Shaping a minibinder against a bacterial DNA methyltransferase

A phenylalanine on one of the target's helices marks this site, which also takes in a row of aliphatic side chains, a strand and several charged residues. The target was methylated-DNA--[protein]-cysteine S-methyltransferase from Ligilactobacillus salivarius, and the binder was a 64-residue miniprotein. All structures and effects on binding described here came from computation, with no experiment behind them.

Target: MKKKNIGNVVLEKTVQWLDDYFKGNKPLIKDLPIKFKGTEFQLKVWNELLKIPYGSTISYKELGKIIFGEKNISSQAIGRAVSKNKLLVIVPCHRVIGSKGDLVGYAGGIDRKKYLLDHEK

Starting binder: ESELEKILKKMKKRGMSSSEAKSILSKLKKALKKSKKNSKRYYAIFDALLGLLDDDSDYFEFLQ

Predicted structure:
């Protein structure tokens, strides 16, 4: 009986998670053992991204308000932290949009962001 | 260089054995059968997996 290391299990679970996601299922992010590395600011932003429901969107301004309350945190600072997320699709940075509904940016390109948002409709 | 070759390179760089990599690539190929090659779905799957396997990735203890 072969022992699998934790990385192999995580990768297999991730492949299955992505398959389920693109079938139109809503796989649970908590079933993936995600461990972020980053600044305290980045960690706060990325952990809040995980809470944005499938099929929902939130503005960069609203995201900042949820994390930091009424503090004067710039939407550009929030946007920079969102853009540094490397776990595309799984960590739903594609669900953050501009206040006017504009897509603004996405590390995989605006066309893939639009595709993901349309997929979730 | 194909997206599958990129994934294989990163798995081997992280110390994954050839048999482990082959098993995972087999599962990935099955999941990709539902995607038209070079589609946005196809590339979005690789976006996520390459991010997971990135040297500075959010999943630090991935391959022990």
């Amino acid at each position: 009986m072969k022992k699998k290391n934790i990385g192999n299990v995580v990768l297999e679970k991730t492949v299955q998670w992505l398959d389920d996601y693109f079938k139109g299922n809503k796989p649970l992010i908590k079933d993936l053992p995600i461990k972020f590395k980053g600044t305290e600011f980045q960690l706060k932003v990325w952990n809040e991204l995980l809470k944005i429901p499938y099929g929902s969107t939130i503005s960069y301004k609203e995201l900042g308000k949820i994390i930091f309350g009424e503090k004067n945190i710039s939407s550009q600072a929030i946007g920079r932290a969102v853009s540094k997320n490397k776990l595309l699709v799984i960590v739903p940075c594609h669900r953050v949009i501009g206040s006017k509904g504009d897509l603004v940016g996405y590390a995989g390109g605006i066309d893939r962001k639009k595709y993901l948002l349309d997929h979730e409709k | 260089e194909s997206e599958l070759e990129k994934i294989l390179k990163k798995m081997k760089k992280r110390g994954m054995s050839s048999s482990e990599a082959k098993s995972i690539l087999s599962k990935l190929k099955k999941a990709l059968k539902k995607s038209k090659k070079n589609s946005k779905r196809y590339y979005a799957i690789f976006d996520a997996l390459l991010g997971l396997l990135d040297d500075d990735s959010d999943y630090f203890e991935f391959l022990q």

The starting binder laid its second and third helices along the target's N8 to K23 stretch, with its R41 and I45 against the target's F22. Each variant was made from the best design so far, called the parent, and substitutions always refer to the binder.

1. M16F/Y59Q came out ahead in the prediction and became the parent. In a binder loop, M16 had touched only the target's N8, whereas F16 also covered G7 and L11. In another loop, Y59 had grazed the target's K35. Q59 lay against the target's W46 and N85, hydrogen-bonded to N85 and the K86 backbone, and paired its own backbone with K37. Either the broader ring or the well-matched amide could account for the gain.

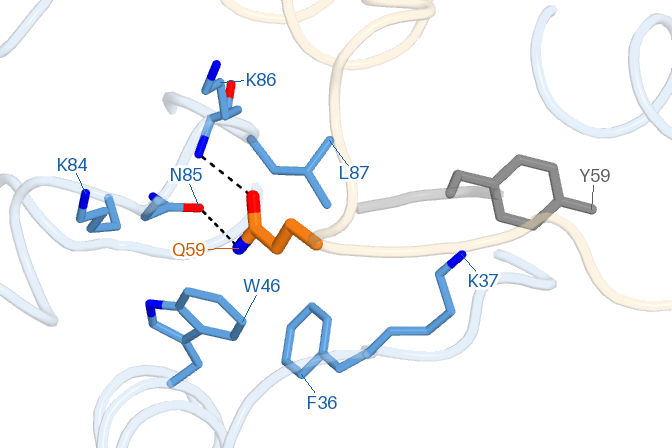
Y59Q near the target's K37, W46, N85 and K86, with the old side chain gray, the new one orange and target residues blue. Here and below, any dashes link polar atoms that lie close in one sampled model; the text counts only contacts that most of the models share.

2. Y43E was a poorer predicted binder. The tyrosine, on the binder's third helix, had rested against the target's R112, and glutamate kept that contact while adding a salt bridge. Elsewhere, the binder's R41 lost its hydrogen bond to the target's F22 backbone. An aromatic ring may suit this arginine better than an opposite charge does.

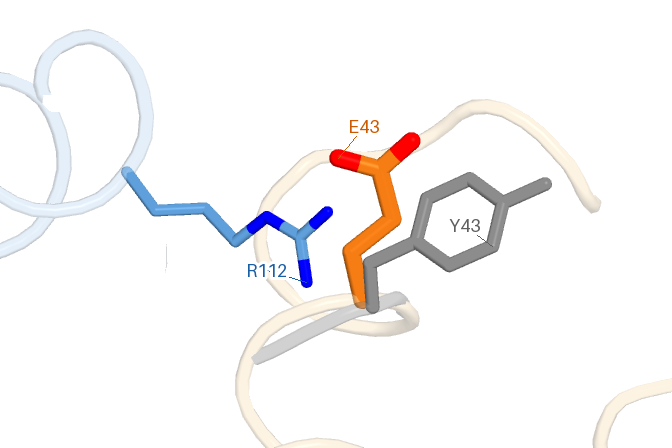
Y43E beside the target's R112.

3. R41G/Q59Y lowered predicted affinity. On the third helix, glycine all but gave up the arginine's contacts with the target's F22 and Y115. The restored Y59 lay against the target's F36 and L87 without the glutamine's hydrogen bonds, and the binder's E61 lost its backbone pairing with the target's K35. Both substitutions removed contacts, so the blame could not be divided.

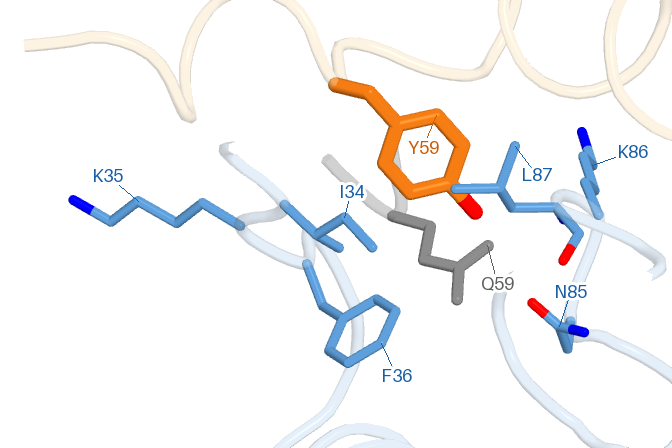
Q59Y with the target's K35, F36, N85, K86 and L87.

4. D47E/L63E was expected to hurt. On the third helix, the longer acid kept the salt bridge to the target's R112 but no longer touched L88. Near the binder's tail, E63 retained the backbone hydrogen bond to the target's P33 but lost the leucine's contact with I34. Either loss of nonpolar contact could have mattered.

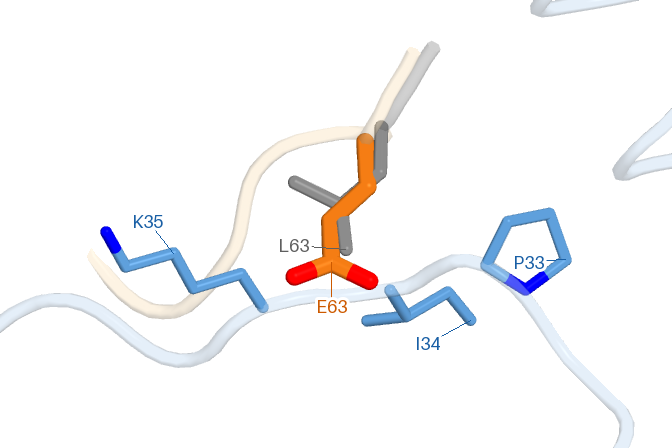
L63E next to the target's P33, I34 and K35.

5. I24T was predicted to be tolerated, with no real change, and the parent stayed. The isoleucine on the second helix had touched the target's N8, L11 and E12. Threonine kept L11 and hydrogen-bonded to N8, while the binder's S23 gained a hydrogen bond to the target's E12. Polar contacts apparently made up for the smaller side chain.

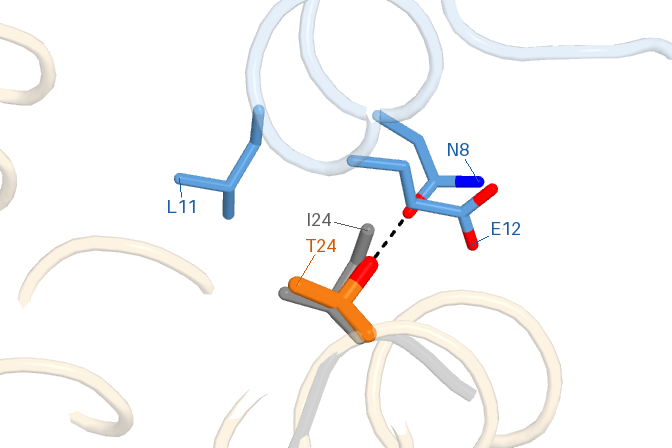
I24T among the target's N8, L11 and E12.

6. R41E/L49P came out behind in the prediction. Glutamate kept the target's Y115 but lost F22. Further along the third helix, L49 had spanned the target's T14, V15 and L18, and proline reached only L18. Proline also lacks the amide hydrogen a helix needs, making it a plausible culprit, though the charge reversal came with it.

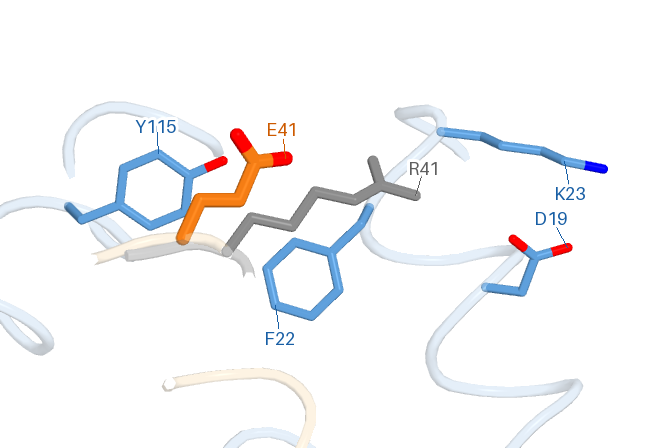
R41E with the target's D19, F22, K23 and Y115.

7. L49M/D58L raised predicted affinity and became the new parent. M49 met the same target residues as the leucine had, T14, V15 and L18, and loop position 58 only brushed the target's K37 and G38 before and after. Flexible methionine may have fitted more closely, or losing the acid may have helped, but the contacts offered no clear explanation.

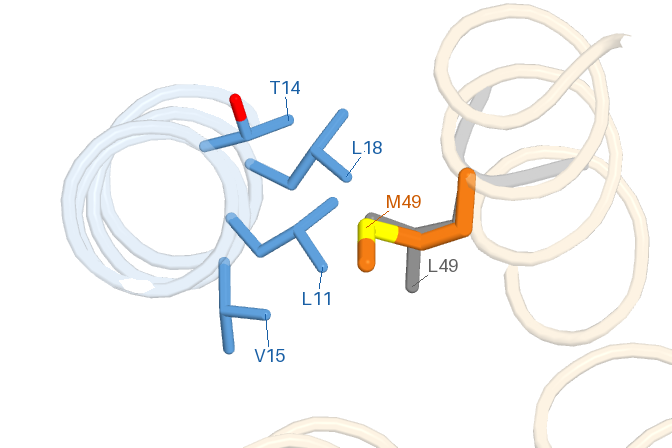
L49M against the target's L11, T14, V15 and L18.

8. Y43E, now on the updated parent, was again predicted to be damaging. Glutamate once more touched the target's R112 and formed a salt bridge that tyrosine could not. The accompanying shifts differed this time, lying around the target's D19, which strengthened the inference that losing the ring was itself the cost.

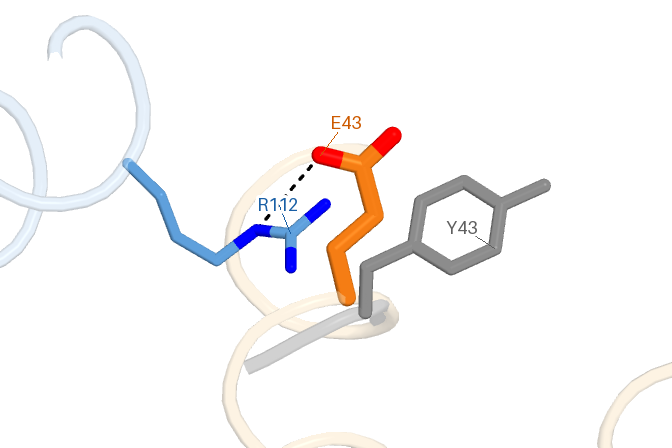
Y43E and the target's R112.

9. G15L was a far poorer predicted binder. The loop glycine had made no lasting contact, and leucine reached the target's N8. However, the neighboring F16 lost N8, and the binder's D47 and F60 lost packing against the target's R112 and F36, respectively. Glycine permits backbone angles that leucine disfavors, so the loop may have needed it to keep its shape.

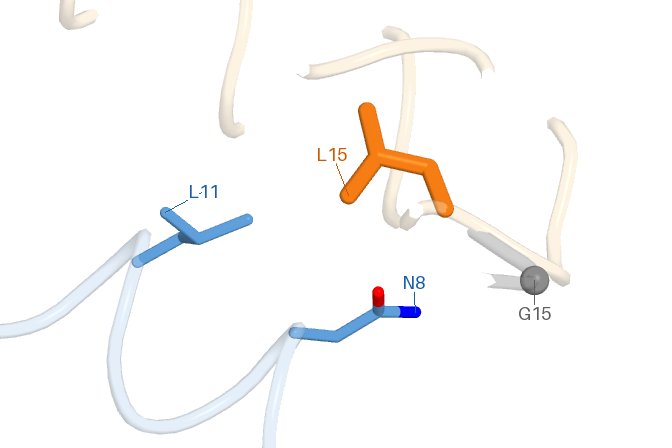
G15L near the target's N8 and L11.

10. L28Y sharply lowered predicted affinity. The leucine on the second helix had scarcely reached the target's V15, while tyrosine pressed against V15 and L11 and hydrogen-bonded to the L11 backbone. Meanwhile, the binder's M11 lost the target's L11, and its I24 lost the target's E12. The large ring probably won its contacts by crowding its neighbors.

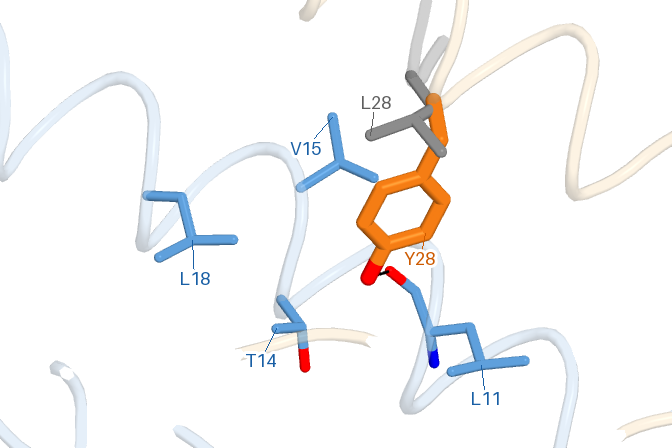
L28Y facing the target's L11, T14, V15 and L18.

11. I45R/Q64N came out behind in the prediction. Arginine on the third helix kept the isoleucine's contact with the target's F22 and added a salt bridge to D19, but the binder's D54 lost its bridge to the target's K86. The terminal residue hardly touched the target's I6 in either form. A charge beside the F22 ring may have been unfavorable, though it was not tested alone.

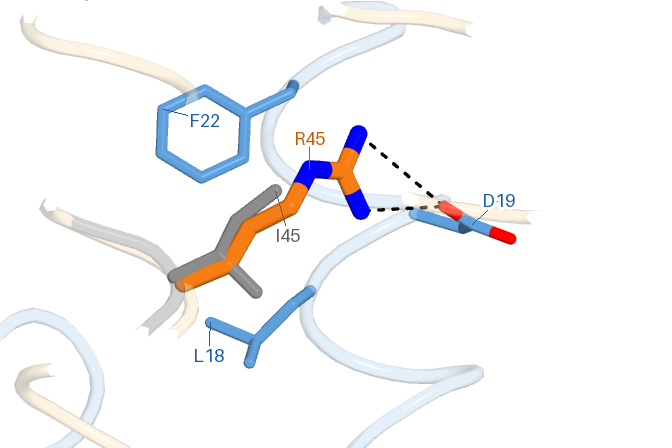
I45R beside the target's L18, D19 and F22.

12. K40M was expected to hurt. On the third helix, both lysine and methionine lay against the target's D111, R112 and Y115. The contacts therefore did not explain the drop, although the lysine's positive charge may have been useful near the acidic D111.

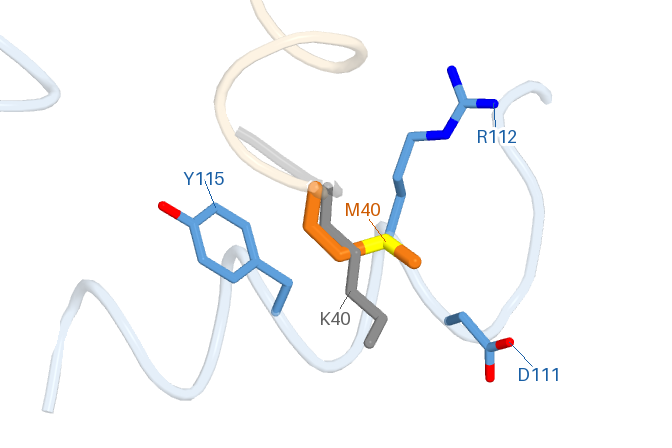
K40M with the target's D111, R112 and Y115.

13. K40I was also a poorer predicted binder. Isoleucine preserved the same contacts with the target's D111, R112 and Y115. That both a flexible and a branched hydrophobic residue fell short suggested that this position favored lysine's charge or polarity.

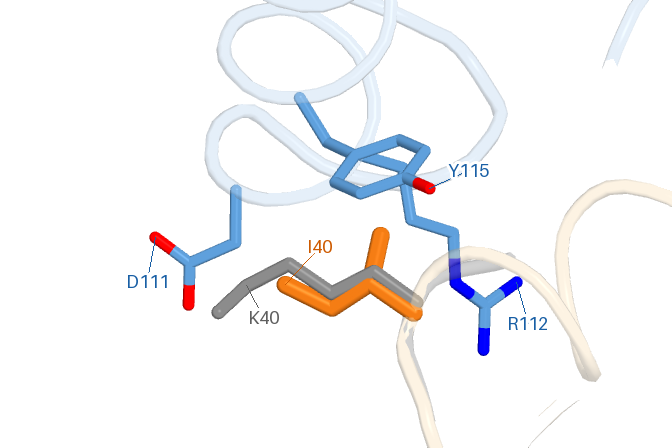
K40I with the target's D111, R112 and Y115.

14. A48D left predicted affinity about the same and was not kept. In the parent, this third-helix alanine touched the target's L18. Aspartate also reached the target's L87, L88 and V89 and hydrogen-bonded to the backbone of L88, V89 and I90, but the binder's Y43 and D47 lost their packing on the target's R112. Those losses, and the cost of burying a charge, may have canceled the gain.

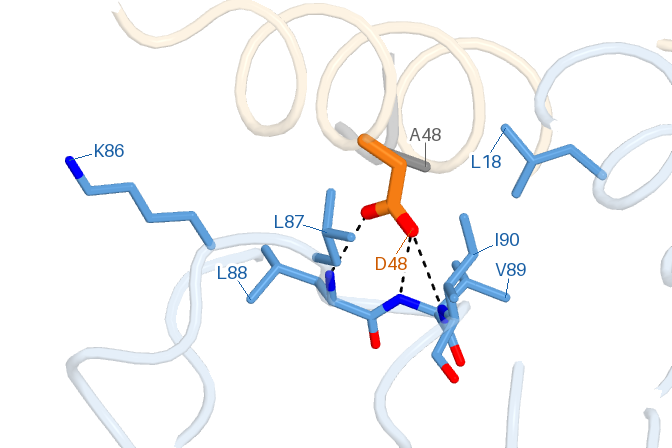
A48D between the target's L18 and the loop from K86 to I90.

15. L63I was predicted to be tolerated but brought no advantage, so leucine stayed. Isoleucine retained the backbone hydrogen bond to the target's P33 and the contacts with P33, I34 and K35. The two aliphatic shapes appeared interchangeable in this loop.

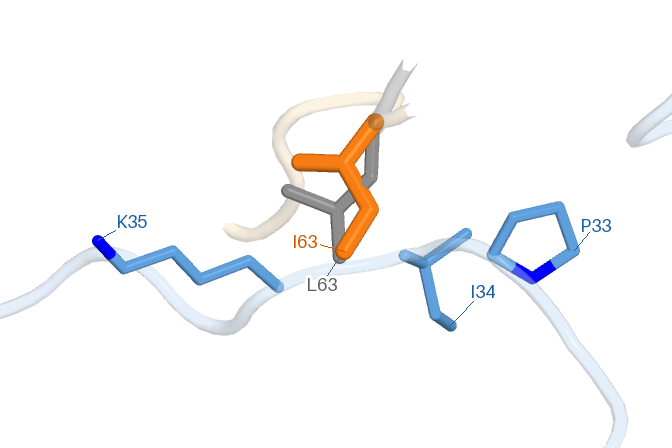
L63I alongside the target's P33, I34 and K35.

16. I24V/R41M came out far behind in the prediction, and the binder shifted on the target. Valine kept only the target's E12, losing N8 and L11. M41 left the target's F22 and Y115 for L88, Y106 and R112, and the binder's M11 came away from the target's L11. Since the smaller threonine had been tolerated at 24, losing the arginine was the likelier cause, but neither substitution was isolated.

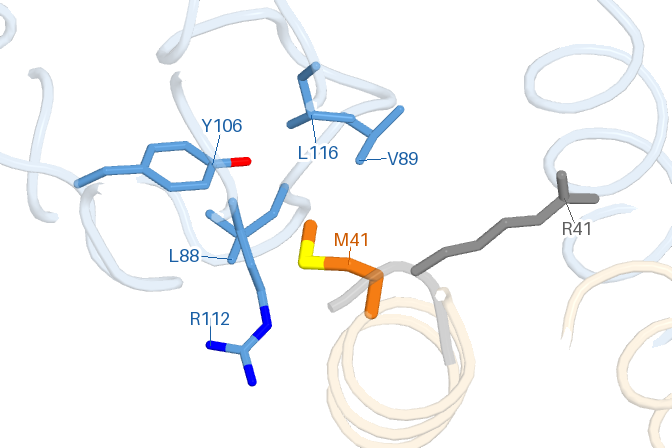
R41M with the target's L88, Y106 and R112.

17. A31L was predicted to be advantageous and was carried forward. On the second helix, alanine had barely reached the target's V15 and D19, whereas leucine settled against V15, L18 and D19. The binder's K34 stopped packing on the target's D19 but kept its salt bridge. Leucine probably filled spare room over a largely nonpolar patch.

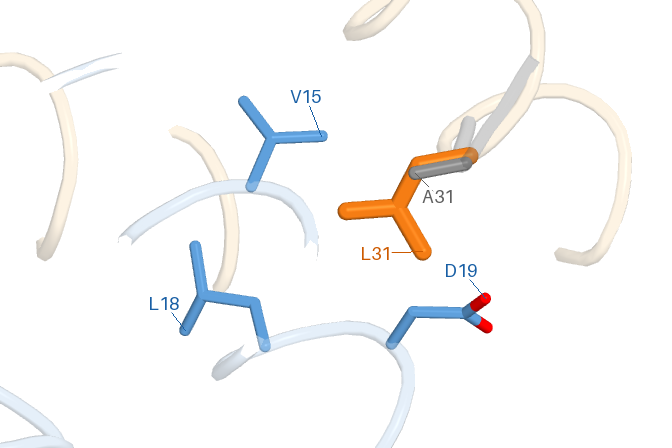
A31L against the target's V15, L18 and D19.

The best design carried M16F/A31L/L49M/D58L/Y59Q. It was a far better predicted binder than the starting design, and its interface was modelled with confidence.

Final binder: ESELEKILKKMKKRGFSSSEAKSILSKLKKLLKKSKKNSKRYYAIFDAMLGLLDDDSLQFEFLQ

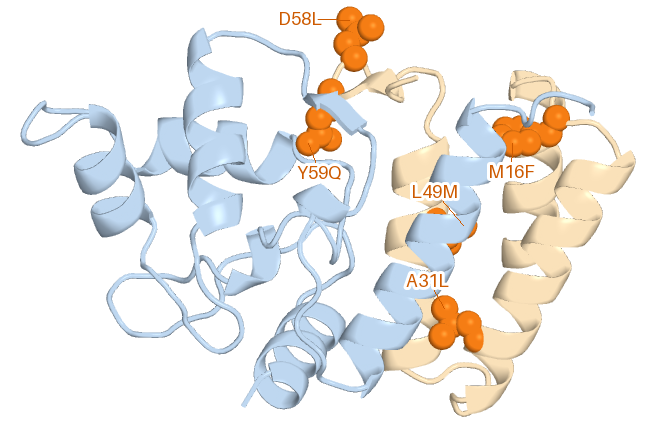
The whole final complex, with the target pale blue, the binder pale orange and the side chains that differ from the start as orange spheres.

The predictions favored nonpolar cover along the target's helix from L11 to F22, supplied by the binder's M11, F16, L31, I45, M49 and L52. Of these, only leucine at 31 was shown to help on its own. Around the target's D111, R112 and Y115, they favored the binder's lysine at 40, aromatic ring at 43 and salt-bridging aspartate at 47. Arginine at 41, against the target's F22 and Y115, also looked worth keeping, although it was only ever replaced alongside another substitution.

The binder's tail carried the other side of the interface, pairing its backbone with the target's P33, K35 and K37. There the favored designs had a hydrogen-bonding glutamine at 59, reaching the target's N85 and K86, and leucine or isoleucine at 63. Binder positions 24 and 48 accepted small polar residues that found hydrogen-bond partners, without any predicted gain.

The predictions argued most clearly against replacing the binder's G15 with leucine, putting a bulky ring at 28, making 40 hydrophobic or trading Y43 for an acid. Proline within the third helix also looked risky. A new salt bridge or hydrogen bond was a poor guide by itself, and was best weighed against the packing lost around it.